# Side-chain substitutions in a minibinder against an Alcaligenaceae phage protein

The target was a phage protein from Alcaligenaceae, or possibly one domain of it: MSKLTGDDLIWNWVRWTWSGATVGNMEVYVSEEEDYRPINHHHAMEVEAMHAALPWHERMIIIAEYPQKNVMFGQLEGRARMAKALDWIADTTGVALTETEYKLYLGLFRSLVERRLA

The starting design was a 67-residue minibinder: NSEEEAEKLYELLFKIQKSGKVSAKELEKAEKMFEEFKKKNKKKKKFQHSILLAQRAIRALKEELAQ

Backbone model:
């Protein structure tokens, strides 16, 4: 397998989250969408731990950028998604981030994940 | 103004981060900008978030450069 990026590792975590492997998020744990990319459970658990350790406003950035089945962001692309996420973060946490701050936080998490697991 | 200075610092840090190869020269430039920004704004509550973010980004890039 080629070298995994931080983005690849975070999407692996997202697939794991929606696969029903996470206790407390789903009443039934069924892998209902066969993805031809197998889930690396060790990597997913490490990303979960890294994500959980972030301040709220940073965690929300990752949720918005890796929405998969999240109806709030799953239909939005690019700048529209970021704009909605910035509003959501400000409303929820009181932290008003610029677009550049948002992008920088996102890149920091990707780099952290990649450095730790790839 | 300080808001604009913070944005320029973030843009440089993001550019270095996005490049995939950390340039020691660019990082040194970013560190100089950060230290000046920090000295100017250190006691302003409005910019504490900016200082923390820039500090974390610089630390992460230094670690990448050292690898």
């Amino acid at each position: 397998m080629s070298k995994l990026t931080g983005d690849d590792l975070i999407w692996n975590w997202v697939r794991w989250t929606w696969s029903g492997a996470t206790v407390g998020n789903m009443e039934v744990y069924v892998s209902e969408e066969e993805d031809y990319r197998p889930i690396n459970h060790h990597h997913a658990m490490e990303v979960e731990a890294m994500h959980a350790a972030l301040p709220w406003h940073e965690r929300m950035i990752i949720i918005a950028e890796y929405p998969q089945k999240n109806v709030m962001f799953g239909q939005l692309e690019g700048r529209a998604r970021m704009a909605k996420a910035l509003d959501w973060i400000a409303d929820t946490t009181g932290v008003a981030l610029t677009e550049t701050e948002y992008k920088l936080y996102l890149g920091l998490f990707r780099s952290l994940v990649e450095r730790r697991l790839a | 103004n300080s808001e604009e200075e913070a944005e320029k610092l973030y843009e440089l840090l993001f550019k270095i981060q996005k490049s995939g190869k950390v340039s020691a020269k660019e990082l040194e430039k970013a560190e100089k900008m950060f230290e000046e920004f920090k000295k100017k704004n250190k006691k302003k509550k409005k910019f504490q978030h900016s200082i923390l973010l820039a500090q974390r980004a610089i630390r992460a890039l230094k670690e990448e450069l050292a690898q």

The site centred on a target helix running from Thr100 to Arg115, with Leu104, Tyr105 and Leu108 forming a largely hydrophobic middle. The target's Val95–Thr98 loop, His57 and Glu58 lay alongside, and the binder faced this surface with its first and third helices.

Every statement about binding here came from a prediction, and the structures too were computed rather than measured. Each round made substitutions in the best binder so far, the parent, which was replaced only when a variant improved on it.

## The polar rim and central helix

Round 1 changed arginine 56 to asparagine, glutamate 63 to aspartate and glutamine 67 to methionine. The first two had formed salt bridges with target Glu58 and Arg115, respectively, and the third had rested against Arg115. The predicted effect on binding was a large reduction. No reliable pose emerged, perhaps because the shorter side chains could not sustain those bridges.

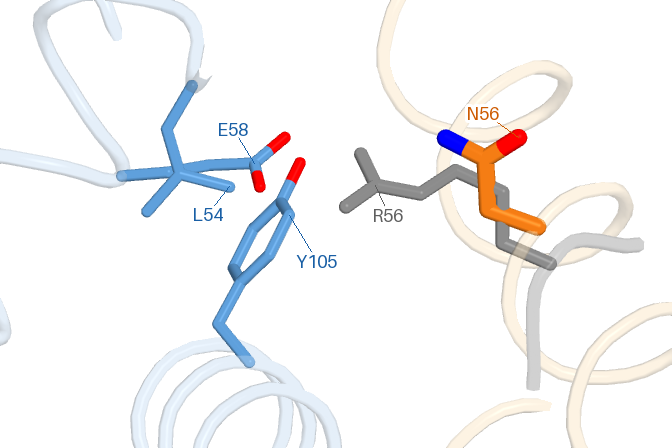
Arginine 56 (gray) to asparagine (orange) is shown with target Leu54, Glu58 and Tyr105 (blue). The close-ups each come from a single predicted structure, whose polar contacts are dashed; some don't hold up in repeat predictions, and the text doesn't count them.

Round 2 changed glutamate 7 to glutamine, tyrosine 10 to arginine and leucine 53 to tyrosine. Binder Glu7 had hydrogen-bonded to target Thr98 and Thr100, while the other two shared contacts with target Glu101 and Leu104. As a result, computed affinity fell sharply. The binder could not be placed with confidence, leaving the cause unresolved.

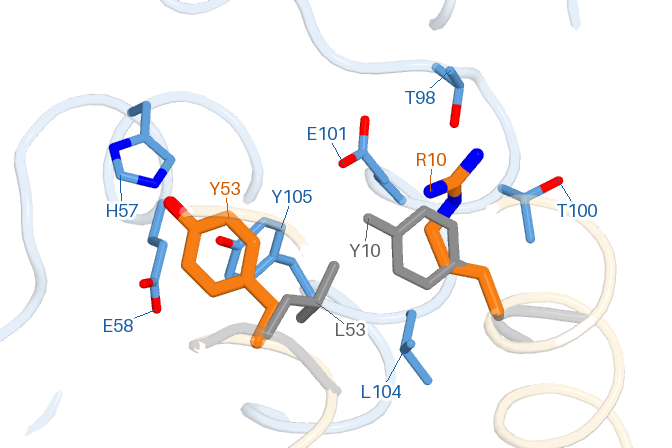
Leucine 53 to tyrosine and tyrosine 10 to arginine are overlaid on the parent's pose near target Glu101, Leu104 and Tyr105.

Round 3 changed leucine 13, serine 50 and leucine 53 to phenylalanine. Both leucines had touched target Leu104, and the serine had grazed target Glu101. The expected affinity trailed the parent's by far. No convincing complex formed, possibly because the added rings crowded the interface.

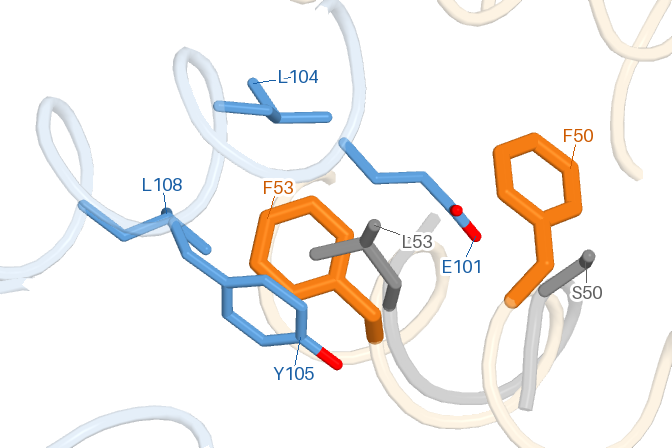
Leucine 53 and serine 50 to phenylalanine are overlaid on the parent's pose near target Glu101, Leu104 and Tyr105.

## Along the target helix

Round 4 changed alanine 60 to phenylalanine, where the methyl group had scarcely reached target Leu108 and Arg115. This substitution increased the binder's predicted affinity and was carried forward. The ring lay against target Leu108, Ser111, Leu112 and Arg115, probably burying surface that alanine had left uncovered. Binder Gln17 also gained hydrogen bonds, and binder Glu64 a salt bridge to Arg115.

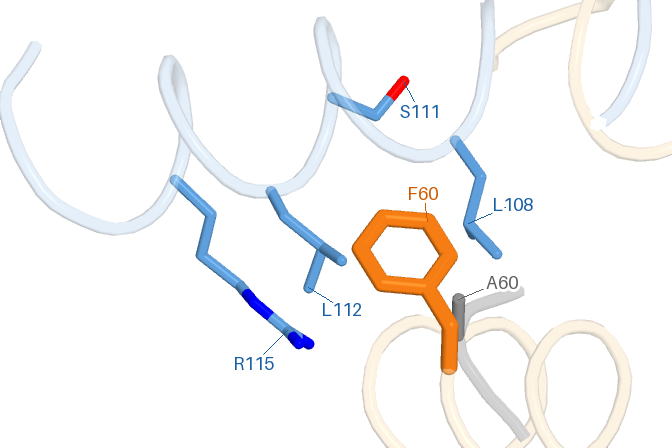
Alanine 60 to phenylalanine is shown with target Leu108, Ser111, Leu112 and Arg115.

Round 5 changed glutamate 7 to leucine and glutamine 17 to tyrosine. The glutamate had hydrogen-bonded to target Thr98 and Thr100, the glutamine to target Ser111 and the Gly107 backbone. With these substitutions, binding was expected to be much poorer. Tyrosine preserved the glutamine's bonds, but leucine found no lasting contact, suggesting that the lost threonine bonds contributed.

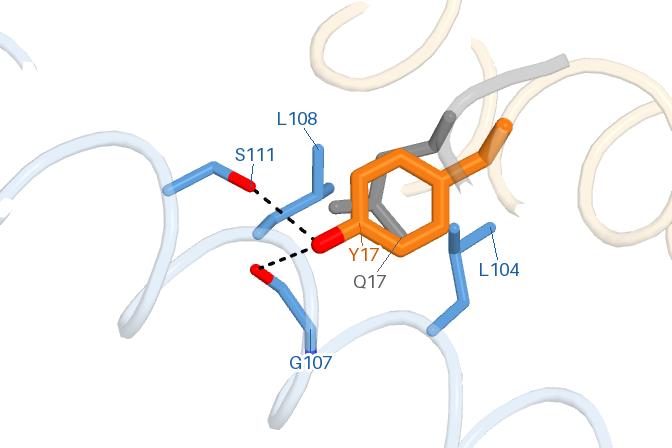
Glutamine 17 to tyrosine is shown with target Leu104, Gly107 and Ser111.

Round 6 changed phenylalanine 14 to leucine and leucine 53 to arginine. The former had touched target Lys103 and Leu104, the latter target Glu101, Leu104 and Tyr105. So modified, the binder was predicted to bind more readily, and it became the parent. Its Leu14 added contact with target Thr100, while its Arg53 reached target Leu97 and formed a salt bridge with Glu101. Either substitution could have supplied the gain.

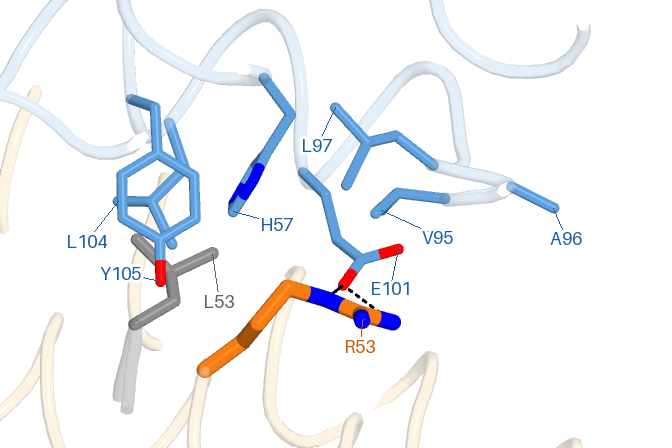
Leucine 53 to arginine is shown with target Leu97, Glu101 and Tyr105.

## The two ends of the site

Round 7 changed histidine 49, which now lacked a stable contact, to arginine, and glutamate 64, which brushed target Ser111 and Arg115, to isoleucine. The modelled effect on binding was a reduction. The arginine hydrogen-bonded to the target's Gly94 backbone and the isoleucine met Ser111, but the first helix lost some packing. Removing a negative charge near Arg115 may also have mattered.

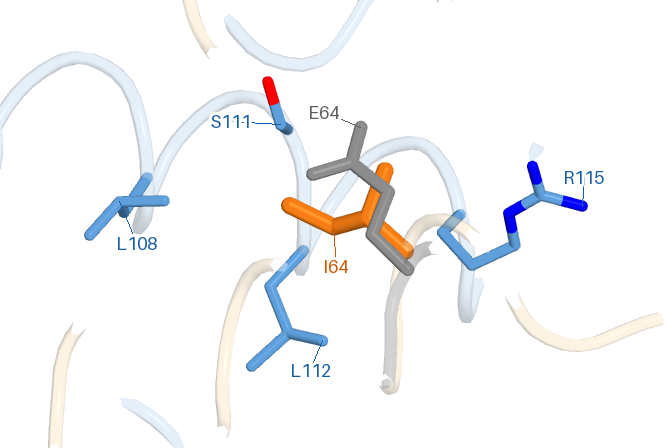
Glutamate 64 to isoleucine is shown with target Ser111 and Arg115.

Round 8 changed glutamate 7 to tyrosine, tyrosine 10 to arginine and glutamate 64 to glutamine. The first two had hydrogen-bonded to target Thr100 and Glu101, respectively, and the third had skimmed target Ser111 and Arg115. Predicted affinity consequently dropped steeply, and no dependable pose remained. Loss of binder Glu7, shared with rounds 2 and 5, was one plausible cause.

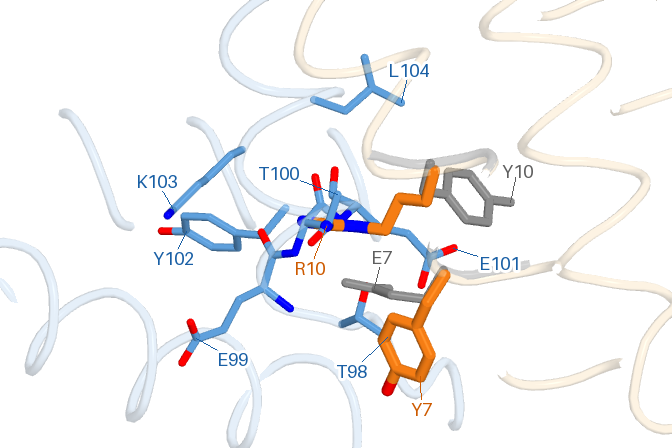
Tyrosine 10 to arginine and glutamate 7 to tyrosine are overlaid on the parent's pose near target Thr98, Thr100 and Glu101.

Round 9 changed tyrosine 10 and arginine 53, both partners of target Glu101, to leucine, and phenylalanine 60, which covered target Leu108 and Leu112, to methionine. The computed affinity roughly equalled the parent's. Binder Leu10 touched only Glu101, Leu53 regained its original contacts, and Met60 kept the ring's partners. Nonpolar packing may have offset the lost polar bonds.

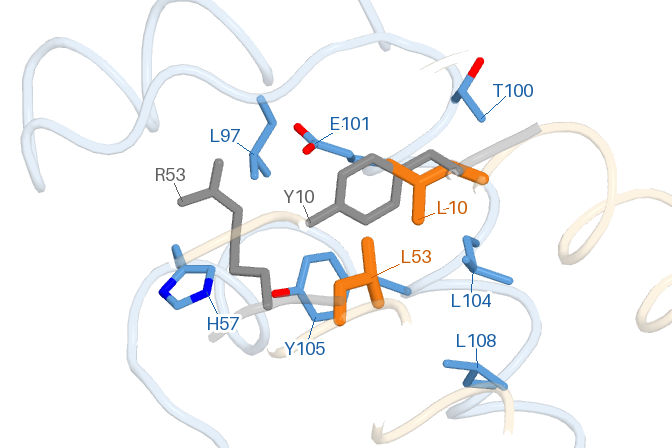
Arginine 53 and tyrosine 10 to leucine are shown with target Glu101, Leu104 and Tyr105.

Round 10 changed glutamine 67, the terminal residue resting against target Arg115, to methionine. This substitution decreased the binder's predicted affinity. Methionine touched the same residue, so the contacts did not explain the loss.

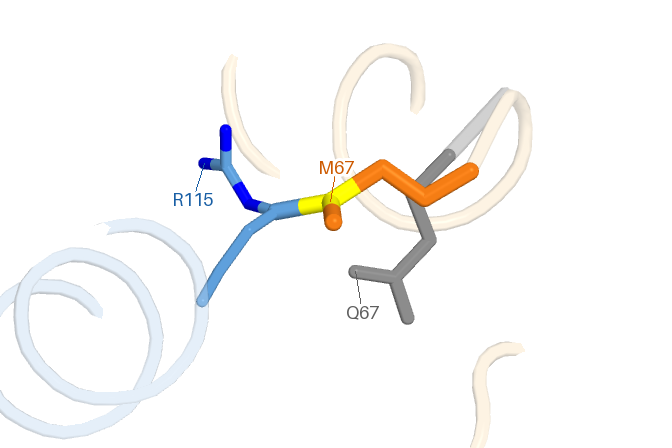
Glutamine 67 to methionine is shown with target Arg115.

Round 11 changed glutamate 11 to asparagine, arginine 53 to tryptophan and glutamate 64 to tyrosine. On the target, these had respectively touched Thr100, paired with Glu101 and grazed Ser111 and Arg115. With all three made, binding was expected to be far poorer. The pose was uncertain, but tryptophan may have been too bulky, consistent with the other aromatics tried at position 53.

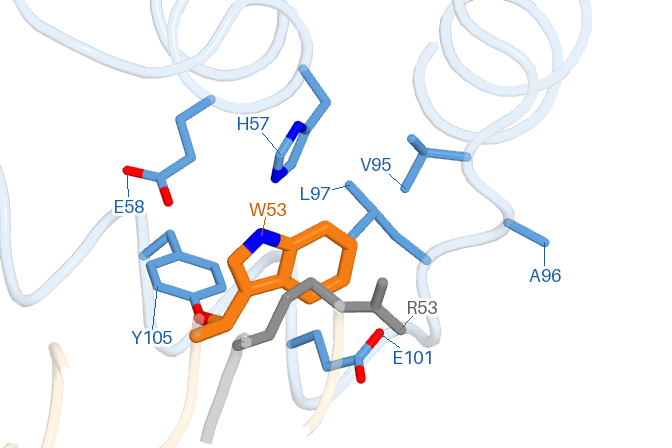
Arginine 53 to tryptophan is shown with target Leu97, Glu101 and Tyr105.

## The hydrophobic middle and adjoining loop

Round 12 changed arginine 53 to leucine, leucine 61 to phenylalanine and glutamate 64 to isoleucine. Their target partners had included Glu101, Leu108 and, marginally, Arg115. Thus altered, the binder was predicted to bind less readily. Its Leu53 resumed the original packing and its Phe61 still touched only Leu108. Because other variants tolerated Leu53, the loss probably arose at position 61 or 64.

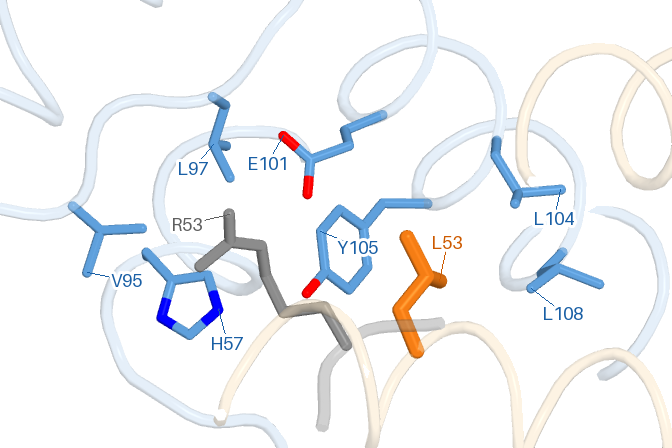
Arginine 53 to leucine is shown with target Glu101, Leu104 and Tyr105.

Round 13 changed tyrosine 10, arginine 53 and phenylalanine 60 to leucine. The first two had bonded to target Glu101, and the third had covered target Leu108 and Leu112. The predicted effect on binding was about neutral. Contacts resembled those of round 9, although binder Leu60 reached only Leu108. Renewed contacts from binder His49 to target Leu97 and Tyr105 may have compensated.

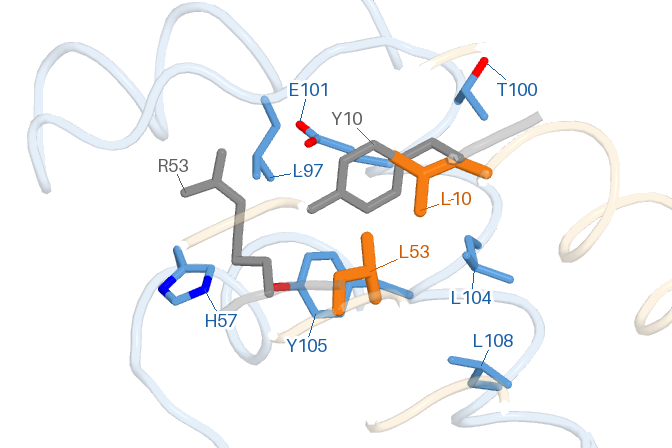
Arginine 53 and tyrosine 10 to leucine are shown with target Thr100, Glu101, Leu104 and Tyr105.

Round 14 changed histidine 49, which had no steady partner, to arginine, and arginine 53, paired with target Glu101, to leucine. Computed affinity held about level. Binder Arg49 reached target His57 and the Val95–Leu97 stretch and took over the Glu101 salt bridge, while binder Leu53 lay against the central helix. Moving the charge appeared to be an even trade.

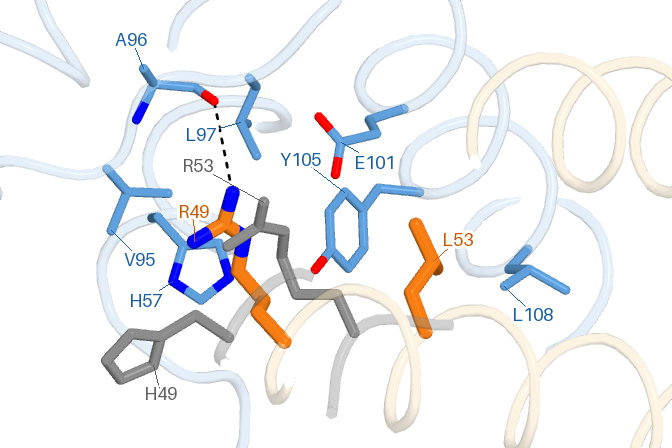
Arginine 53 to leucine and histidine 49 to arginine are shown with target His57, Val95, Leu97 and Glu101.

Round 15 changed alanine 57, which sat against target Leu104, to leucine, and glutamate 64, at the edge of target Ser111 and Arg115, to tryptophan. The predicted affinity fell far short of the parent's. No trustworthy pose was found; either larger side chain could have obstructed close approach.

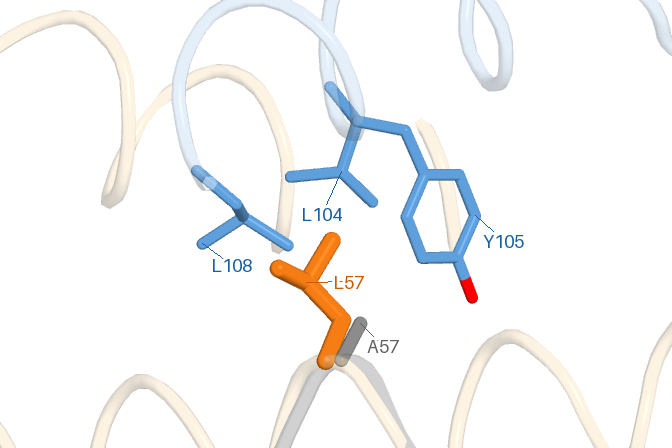
Alanine 57 to leucine is overlaid on the parent's pose near target Leu104, Tyr105 and Leu108.

Round 16 changed tyrosine 10 to leucine, histidine 49 to arginine and arginine 53 to leucine. The old tyrosine and arginine had bonded to target Glu101, while the histidine had no stable contact. Together, the substitutions increased the binder's predicted affinity and were retained. Binder Leu10 touched Glu101, Arg49 met target Val95 and Leu97, Leu53 recovered its original packing, and Phe60 regained target Ser111 and Arg115. Only Leu10 distinguished this variant from round 14, suggesting that the smaller residue let the binder settle better in this background.

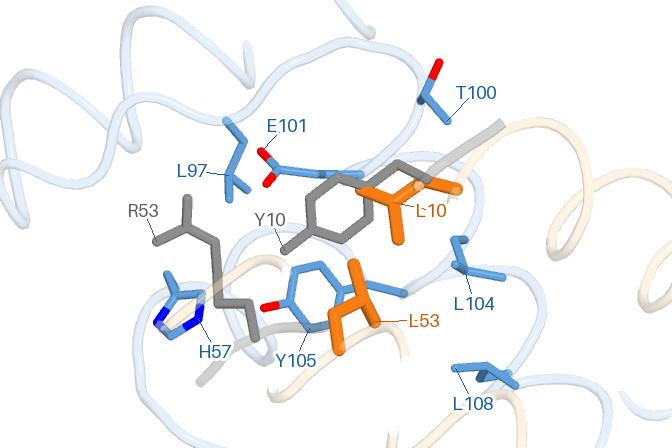
Arginine 53 and tyrosine 10 to leucine are shown with target Leu97, Glu101, Leu104 and Tyr105.

## The interface as a whole

The round 16 variant was the best overall, with far better predicted binding than the starting design. It carried Leu10, Leu14, Arg49 and Phe60, with the original Leu53 restored: NSEEEAEKLLELLLKIQKSGKVSAKELEKAEKMFEEFKKKNKKKKKFQRSILLAQRAIRFLKEELAQ

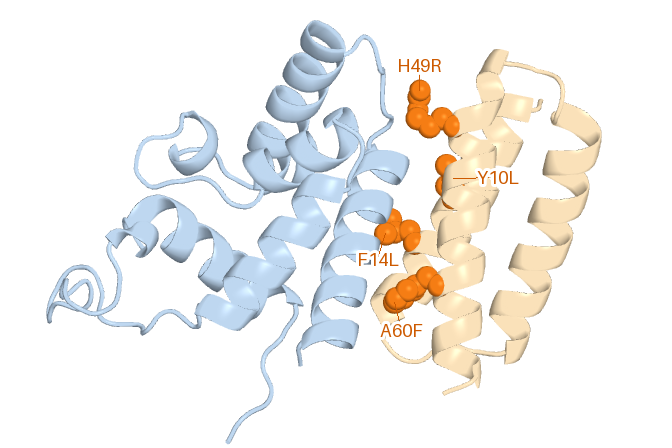
The final complex shows the target in pale blue and the binder in pale orange, with side chains that differ from the start as orange spheres.

The predictions favored a large hydrophobic side chain at binder position 60, covering target Leu108 and Leu112. Phenylalanine helped on its own, and methionine and leucine were tolerated in combinations. Over target Glu101 to Tyr105, they favored leucines at binder positions 10, 14 and 53 beside a small Ala57, although arginine was also accommodated at 53.

Around this core, the favored binder kept polar side chains: Glu7 for target Thr100, Gln17 for target Gly107 and Ser111, Arg49 along the target loop, Arg56 for target Glu58, and Glu63 and Glu64 for target Arg115. The predictions argued directly against methionine at binder position 67. On the weaker evidence of combined substitutions, they also argued against aromatics at 53, arginine at 10, added bulk at 57, and replacing the charged residues at 7, 56, 63 and 64.